# Sequence changes in a minibinder against a PqqD family protein

The target was a PqqD family protein from a Lachnospiraceae bacterium.

Target sequence: MKIKSDFILREVAGTYVVVPVGKRADEFNGMVNLNETGAFFWKLAEKGCTREEMINACLDTYNVDQAILERDIDKFIQTLTDNSLFEQV

Starting binder sequence: NSLLKKLGFSNPSEVLQYMYEAVEKGDIDRAIEIFKAGLEYLVVFKNYRADLIEALDTKDTKKAKKVLEEALKYYEKNKEEIASKDYKYIQI

Predicted complex (target, then binder):
């Protein structure tokens, strides 16, 4: 999976905001607010990754229960899918 | 926070007005607090929010002030058009 191009992720005092730019601004009329975990998922998916790669990257970086992590990843994927934020394969 | 509840955000321009007042007093940290509290309302400021975010991130009070003034004028001139559109605010 890979997030569509022309989004910018910014951090302001611990708040993570994604805004569309360029062509994307004409297509997506909105904003995304992410917590720290969501921002980590975003940065991985921005480059393109599989679900398994995202799980493994998080397990290598955080001390977290894998079942909880997978639930959070699946919620992230579902939310972005529901809002058409992924590139089509 | 009783102050934020007391002031209340009833429309998008109030968020920017409170931020502008904080920036005018030289209190960029307060403007950042207001930004975070009113973030959802910033969806209507498509052409201004990226520059505002950059100004707040770099604590550039002059740029923040200019962007806020321009965004407030845009809102006043375009209230009906802004109210007629749909916006997405996604929180993850």
């Amino acid at each position: 999976m890979k997030i569509k191009s022309d989004f910018i992720l910014r951090e302001v005092a611990g708040t993570y905001v994604v805004v569309p730019v360029g062509k994307r601004a004409d297509e997506f009329n909105g904003m995304v607010n992410l917590n720290e975990t969501g921002a980590f998922f975003w940065k991985l998916a921005e480059k393109g990754c599989t679900r398994e790669e995202m799980i493994n990257a998080c397990l290598d970086t955080y001390n977290v229960d894998q079942a909880i992590l997978e639930r959070d990843i699946d919620k992230f994927i579902q939310t972005l899918t529901d809002n058409s934020l992924f590139e089509q394969v | 926070n009783s102050l934020l509840k007391k002031l209340g955000f009833s429309n998008p321009s109030e968020v920017l007005q409170y931020m502008y007042e904080a920036v005018e007093k030289g209190d960029i940290d307060r403007a950042i607090e207001i930004f975070k509290a009113g973030l959802e309302y910033l969806v209507v400021f498509k052409n201004y929010r990226a520059d505002l975010i950059e100004a707040l991130d770099t604590k550039d009070t002059k740029k923040a002030k200019k962007v806020l003034e321009e965004a407030l004028k845009y809102y006043e001139k375009n209230k009906e058009e802004i109210a007629s559109k749909d916006y997405k605010y996604i929180q993850i």

All structures and outcomes were computed, and none was measured in an experiment.

## 1. K36A + L39Y + K88R

K36A + L39Y + K88R was strongly disfavored by the calculation. In the starting binder, Lys36 hydrogen-bonded to the target's Ala13 backbone, Leu39 lay against target Val17, Met31 and Asn33, and Lys88 touched target Phe28. The variant had no reliable pose to explain the loss, and the starting design remained the running best.

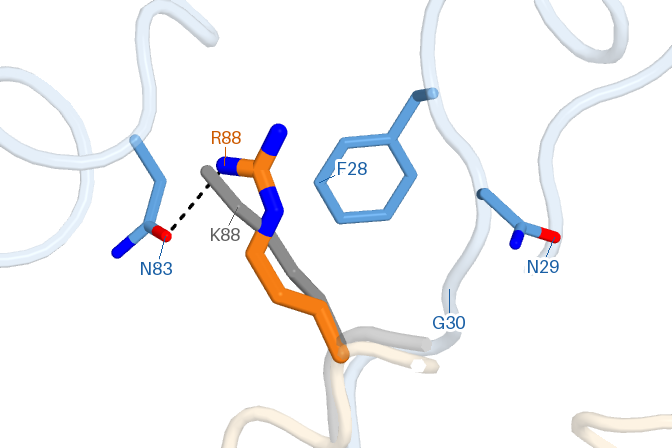
K88R near target Phe28, Asn29 and Asn83, with the old side chain gray, the new one orange and target residues blue. In every panel, a dashed line is a polar contact in that particular model; a bond that most other predictions lack is treated as absent in the text.

## 2. Y89F + Q91R

Y89F + Q91R came out ahead in the prediction and became the running best. Both positions lay on the binder's strand, against target Asn33. Phe89, lacking tyrosine's hydroxyl, lost a hydrogen bond but kept the packing, while Arg91 preserved both of glutamine's interactions. Binder Val43 also gained contact with target Gly30. Neither change could be credited alone.

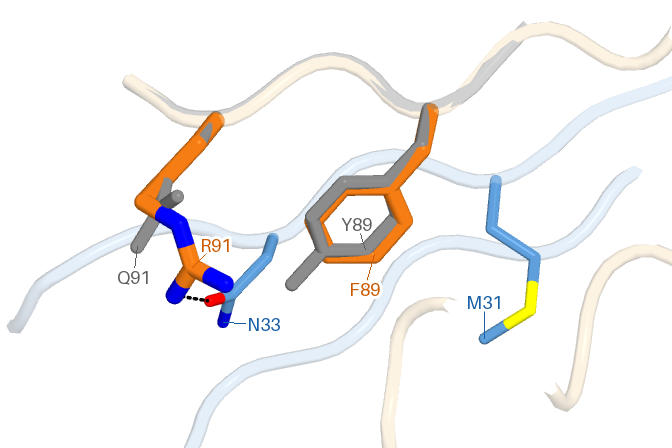
Y89F + Q91R beside target Met31 and Asn33.

## 3. F35N + A50G

Predicted affinity decreased sharply with F35N + A50G. On the binder's third helix, Phe35 had covered target Val12, whereas the small, polar Asn35 made no lasting contact. Neighboring Lys36 also lost its hold on target Ala13 and Thr15. Gly50 only grazed target Val19 and may have weakened the helix.

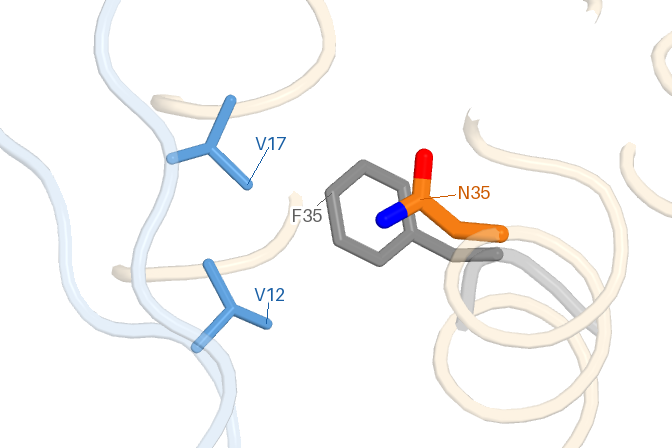
F35N near target Val12 and Val17.

## 4. R49Q + D57E + I90N + I92V

R49Q + D57E + I90N + I92V was predicted to bind much more weakly. The binder's strand kept its backbone bonds at 90 and 92, but both side chains lost target Val32. Asn90 also left target Phe28, although it hydrogen-bonded to Asn83. Gln49 lost target Val19 and Gly30, and Glu57 stayed peripheral. Reduced hydrophobic packing was a plausible cause.

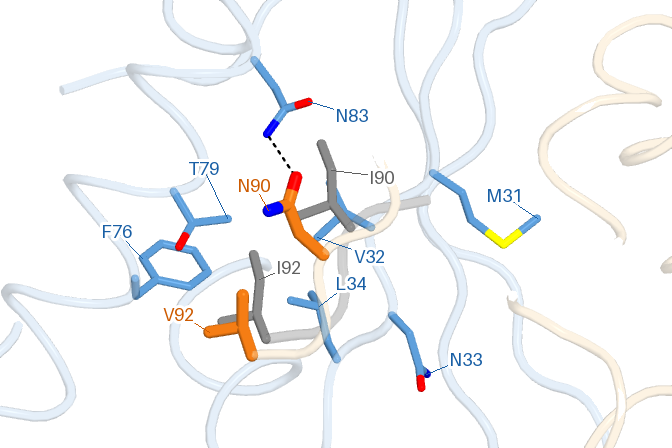
I90N + I92V among target Val32, Leu34, Phe76, Thr79 and Asn83.

## 5. L56Y + F89L

L56Y + F89L fell far behind the running best in the prediction. Binder Leu89 rested on target Met31 instead of Asn33, and Tyr56 lost leucine's marginal contact with target Val12. Binder Ile32, Lys88 and Arg91 also lost packing, suggesting that both helix and strand had loosened.

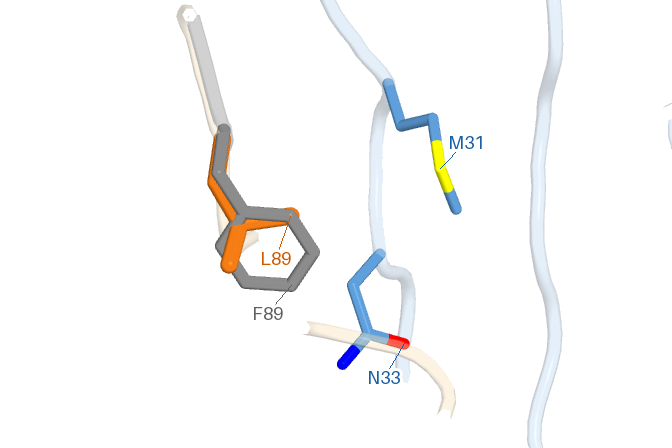
F89L beside target Met31 and Asn33.

## 6. F35Y + I53F + Y87T + F89I

The calculation heavily disfavored F35Y + I53F + Y87T + F89I. Binder Phe35 and Ile53 had shared target Val12, while Tyr87 and Phe89 had lain against target Asn29 and Asn33. Larger side chains may have crowded Val12, but no dependable pose emerged to test this.

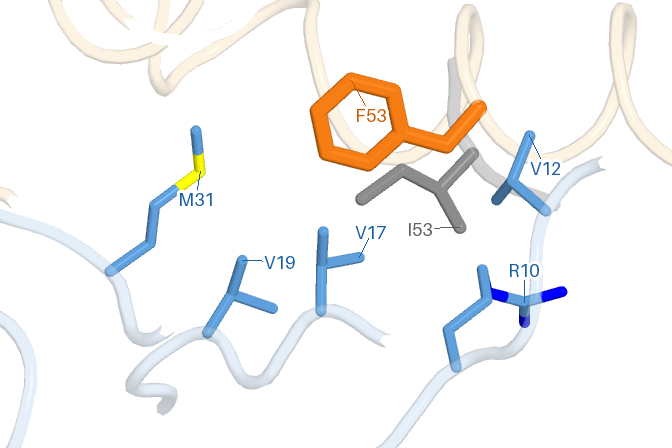
I53F near target Arg10, Val12 and Val17.

## 7. K36A + I53K + Y87F + R91Q

K36A + I53K + Y87F + R91Q was predicted to be highly deleterious. Alanine could not supply binder Lys36's hydrogen bond, and Lys53 put a positive charge where isoleucine had met target Arg10, Val12 and Val17. Phe87 lacked a hydroxyl, and Gln91 restored the starting residue. The complex was too uncertain to separate these effects.

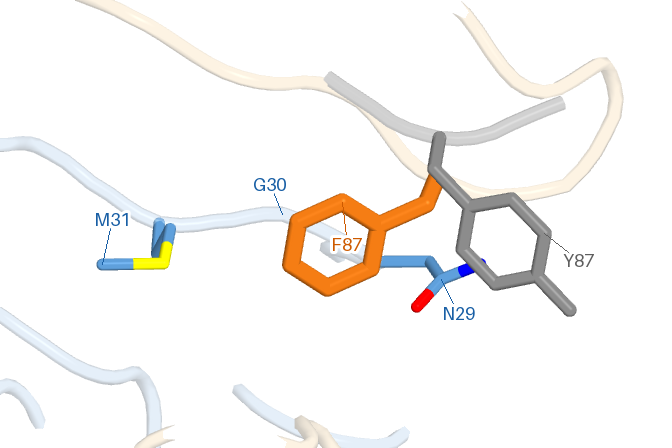
Y87F near target Asn29, Gly30 and Met31.

## 8. K36R + L39F + D86N

With K36R + L39F + D86N, predicted affinity dropped steeply. Binder Arg36 and Asn86 kept their hydrogen bonds to target Ala13 and Asn29, respectively. Phe39, however, lost leucine's contact with target Val17, and binder Ile32 and Val43 lost target Val12 and Gly30. The bulkier ring may have kept the helix from seating closely.

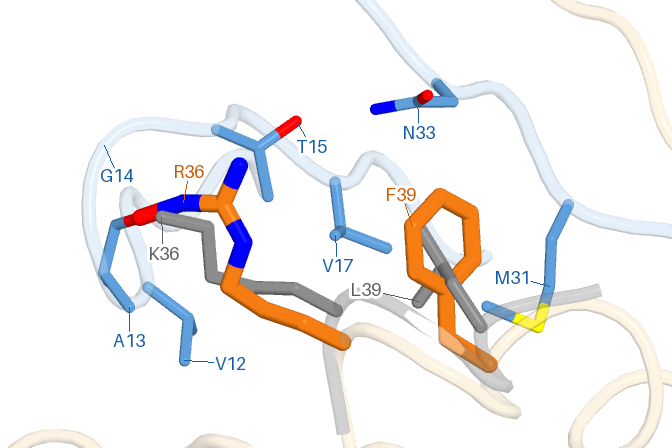
K36R + L39F near target Ala13, Thr15, Val17 and Asn33.

## 9. K46M + D86E + Y87N + R91Y

K46M + D86E + Y87N + R91Y came out far behind in the prediction. Binder Lys46 had only brushed target Ala25 and Asp26, Asp86 and Tyr87 had engaged target Asn29, and Arg91 had hydrogen-bonded to target Asn33. The variant could not be placed with confidence, so contacts gave no explanation.

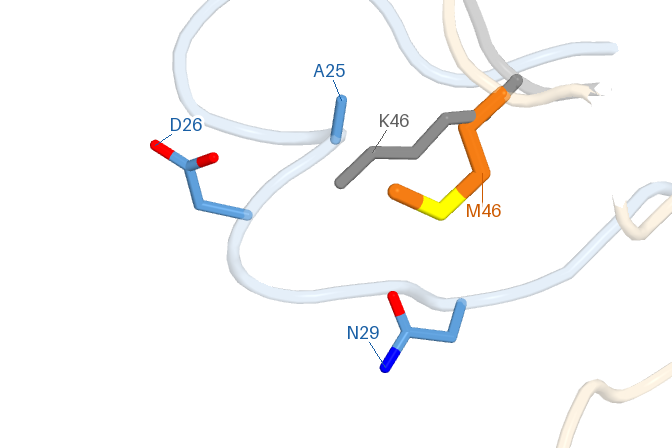
K46M near target Ala25, Asp26 and Asn29.

## 10. K36Q + L42N + V43M + F89W

Much weaker binding was predicted for K36Q + L42N + V43M + F89W. Binder Leu42 and Val43 had both packed against target Met31; one became polar and the other longer. Position 36 lost its charge, and the ring at 89 grew. Without a credible pose, the cause remained open.

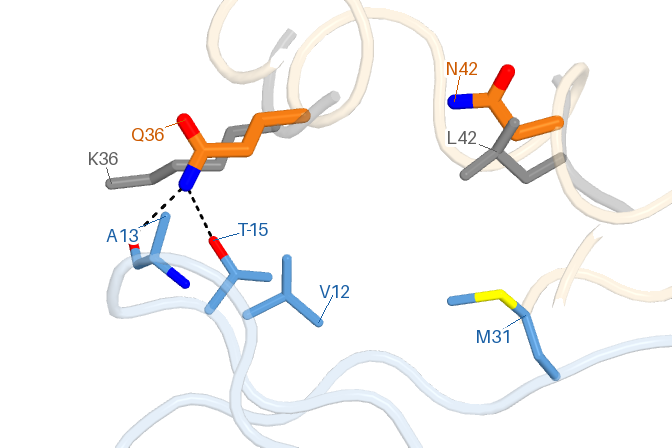
K36Q + L42N near target Ala13, Thr15 and Met31.

## 11. K25E + V43G

K25E + V43G was markedly disfavored by the calculation. Binder position 25 made no persistent target contact before or after. Val43 had covered target Gly30 and Met31, but glycine scarcely reached Met31, and binder Leu42 lost it too. Exposing this methionine probably outweighed new contacts with target Val17 and Pro20.

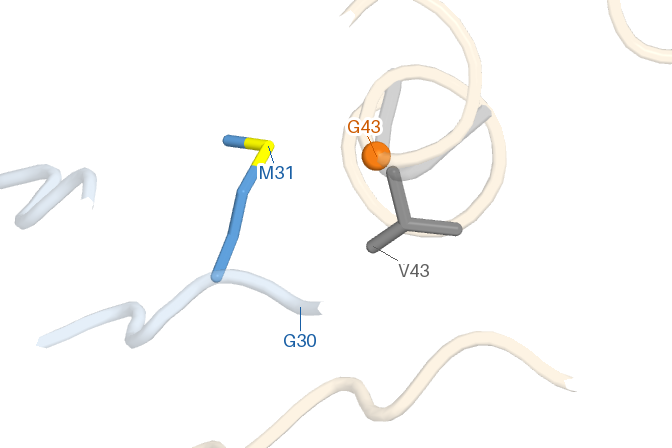
V43G beside target Gly30 and Met31.

## 12. R49M + D86E + I90L

R49M + D86E + I90L was predicted to bind more tightly and became the running best. Binder Met49 gave up arginine's hydrogen bond to target Gly30 but stayed on Val19 and Met31, nonpolar neighbors that may suit an uncharged side chain. Glu86 and Leu90 kept their predecessors' contacts. Binder Phe35 gained target Val17 and Lys46 gained Asn29 and Gly30, while Leu42 and Arg91 lost packing. No single change was isolated.

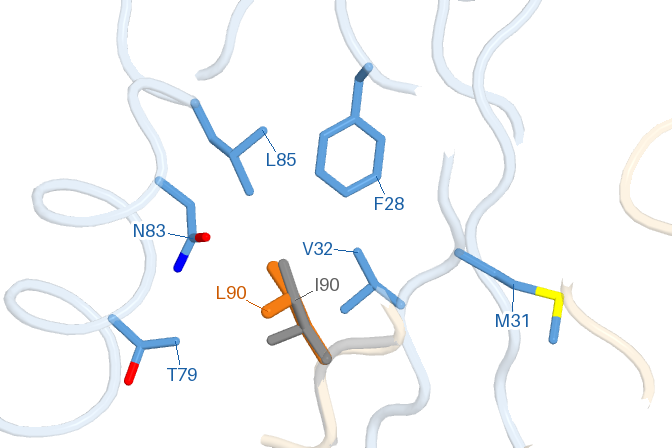
I90L among target Phe28, Val32 and Asn83.

## 13. K6E + Y41W + K63R + K73D

Predicted affinity increased with K6E + Y41W + K63R + K73D, which was carried forward as the running best. None of these helical binder positions touched the target consistently, before or after, so contacts did not explain the gain. A more negative net charge or an effect on the binder's fold may have contributed.

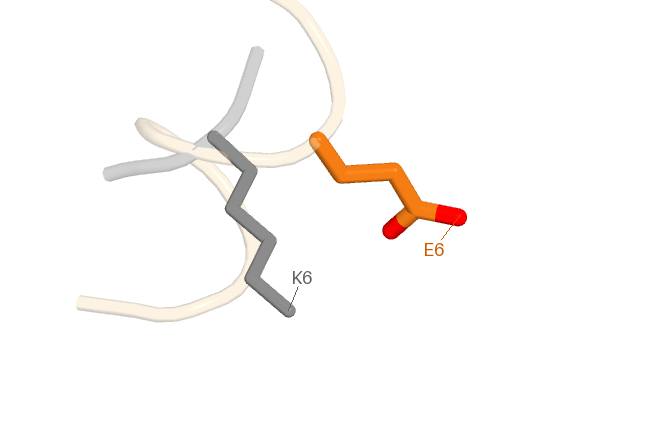
K6E, with no target residue near enough to be drawn.

## 14. Y87Q + I92F

The calculation placed Y87Q + I92F far behind. Binder Ile92 had nestled among target Val32, Leu34, Phe76 and Thr79, with backbone bonds to Asn33 and Asn35. Phe92 held none of these, and the binder shifted, with Gln87 bonding to target Lys75 instead of lying on Asn29. The pocket may have been too small for a ring.

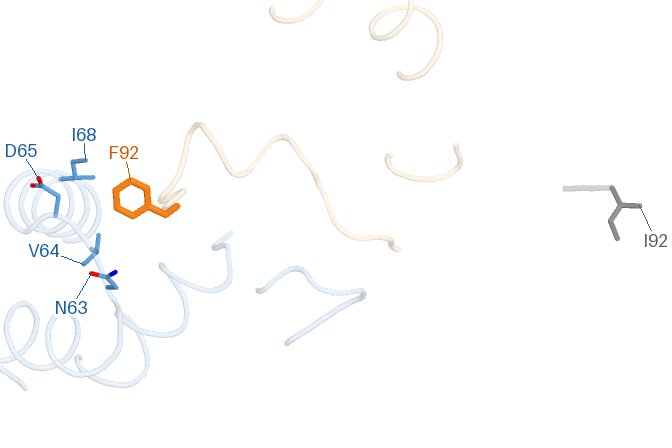
I92F near target Asn63, Val64, Asp65 and Ile68, with the old binder laid onto the new pose.

## 15. F35L + I53V + L90N

F35L + I53V + L90N was predicted to be severely deleterious. It shrank two binder side chains covering target Val12 and Val17, and put an amide where Leu90 had met target Phe28 and Val32. Lost hydrophobic contact was a reasonable inference, although no trustworthy pose was obtained.

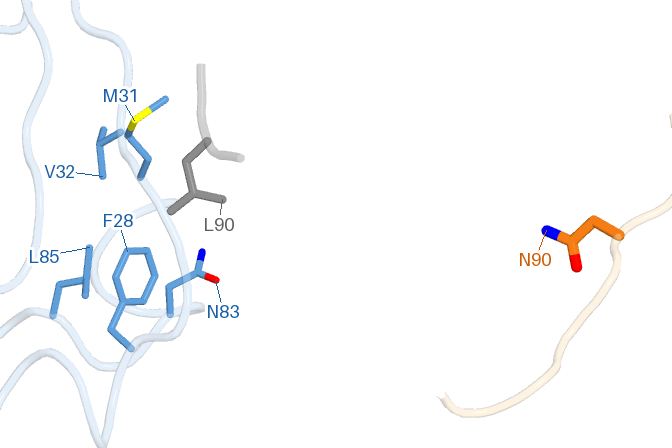
L90N near target Phe28, Val32 and Asn83, with the variant laid onto the earlier design's pose.

## 16. K46S + F89Y

K46S + F89Y was predicted to bind more weakly. Binder Lys46 had reached target Pro20, Asn29 and Gly30, whereas the short Ser46 only skimmed Val19 and Gly30. Tyr89 regained its hydrogen bond to target Asn33, but Arg91 lost its own, so the hydroxyl added no net bond there. Binder Phe35 also left target Val17.

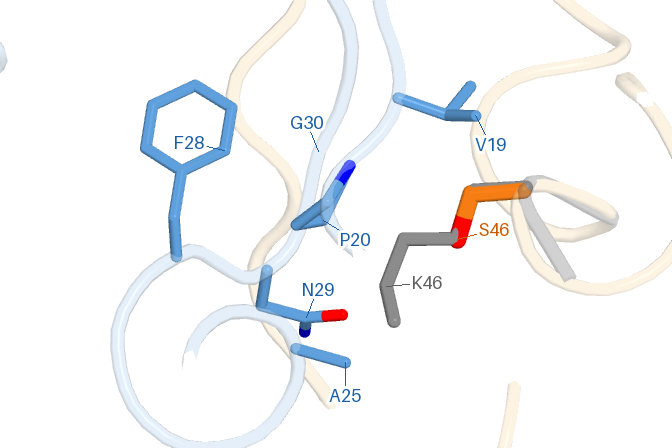
K46S near target Val19, Pro20, Asn29 and Gly30.

## 17. K88R + L90A

A large decrease in predicted affinity followed K88R + L90A. Both binder residues kept their backbone pairing, but Ala90 lost leucine's packing on target Phe28, Val32 and Asn83. Arg88 also left Phe28 and bonded to the target's Asp82 backbone instead of Asn83. Strand pairing apparently could not compensate for missing side-chain contacts.

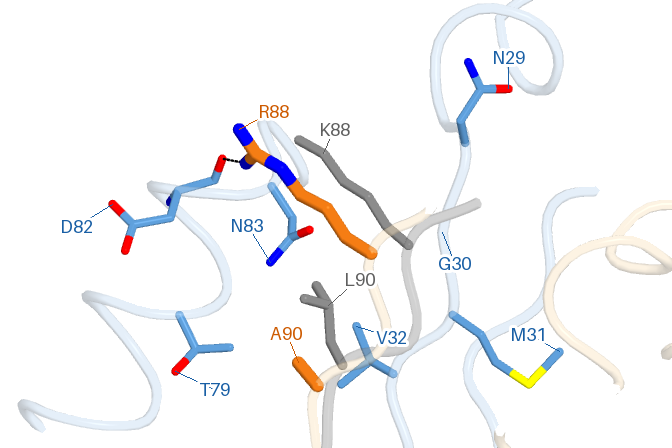
K88R + L90A near target Met31, Val32, Asp82 and Asn83.

## 18. E86L + R91S

E86L + R91S was strongly disfavored in the prediction. Binder Glu86 had bonded through its backbone to target Asn29, and Arg91 had hydrogen-bonded to target Asn33. Serine may have been too short to substitute, but the pose was too doubtful to tell.

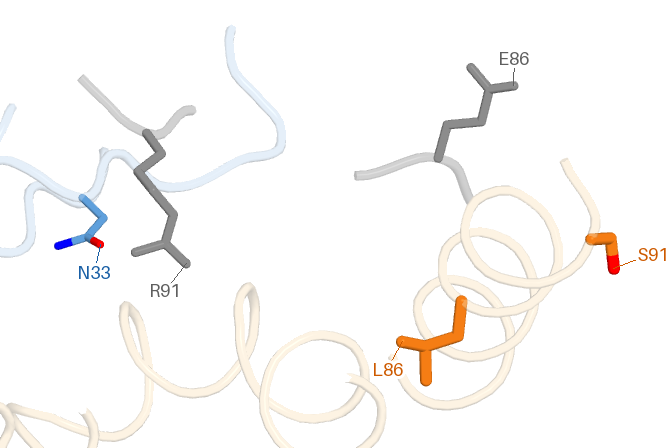
E86L + R91S with target Asn33, the variant laid onto the earlier design's pose.

## Final design and target preferences

Design 13, which included the changes from designs 2 and 12, was the overall best. It was predicted to bind much more tightly than the starting design, with a confidently modelled interface.

Final binder sequence: NSLLKELGFSNPSEVLQYMYEAVEKGDIDRAIEIFKAGLEWLVVFKNYMADLIEALDTKDTKRAKKVLEEALDYYEKNKEEIASKEYKFLRI

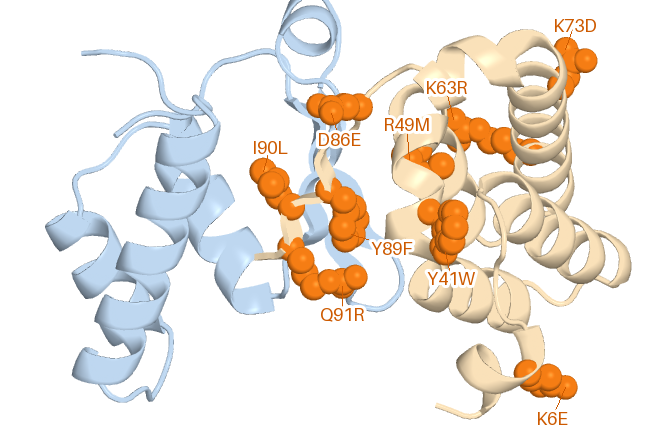
The final complex, with the target pale blue, the binder pale orange and side chains differing from the start as orange spheres.

Because changes always came in groups, preferences at single positions were inferences. The predictions favored a binder strand, residues 88 to 92, paired with the target backbone at Asn29, Met31, Asn33 and Asn35. They favored leucine or isoleucine at 90 against target Phe28 and Val32, isoleucine at 92 in the pocket by target Leu34 and Phe76, and Phe89 with a long polar residue at 91 beside target Asn33.

On the binder's third helix, they favored hydrophobic Phe35, Leu39, Val43, Met49 and Ile53 over target Val12, Val17, Val19 and Met31. At the edges, the long side chains of Lys36 and Lys46 reached target Ala13 and Asn29, respectively.

The designs disfavored by the calculation suggested avoiding small or polar residues at binder positions 35, 43 and 90, a shortened side chain at 46, and aromatic rings at 39, 53 and 92.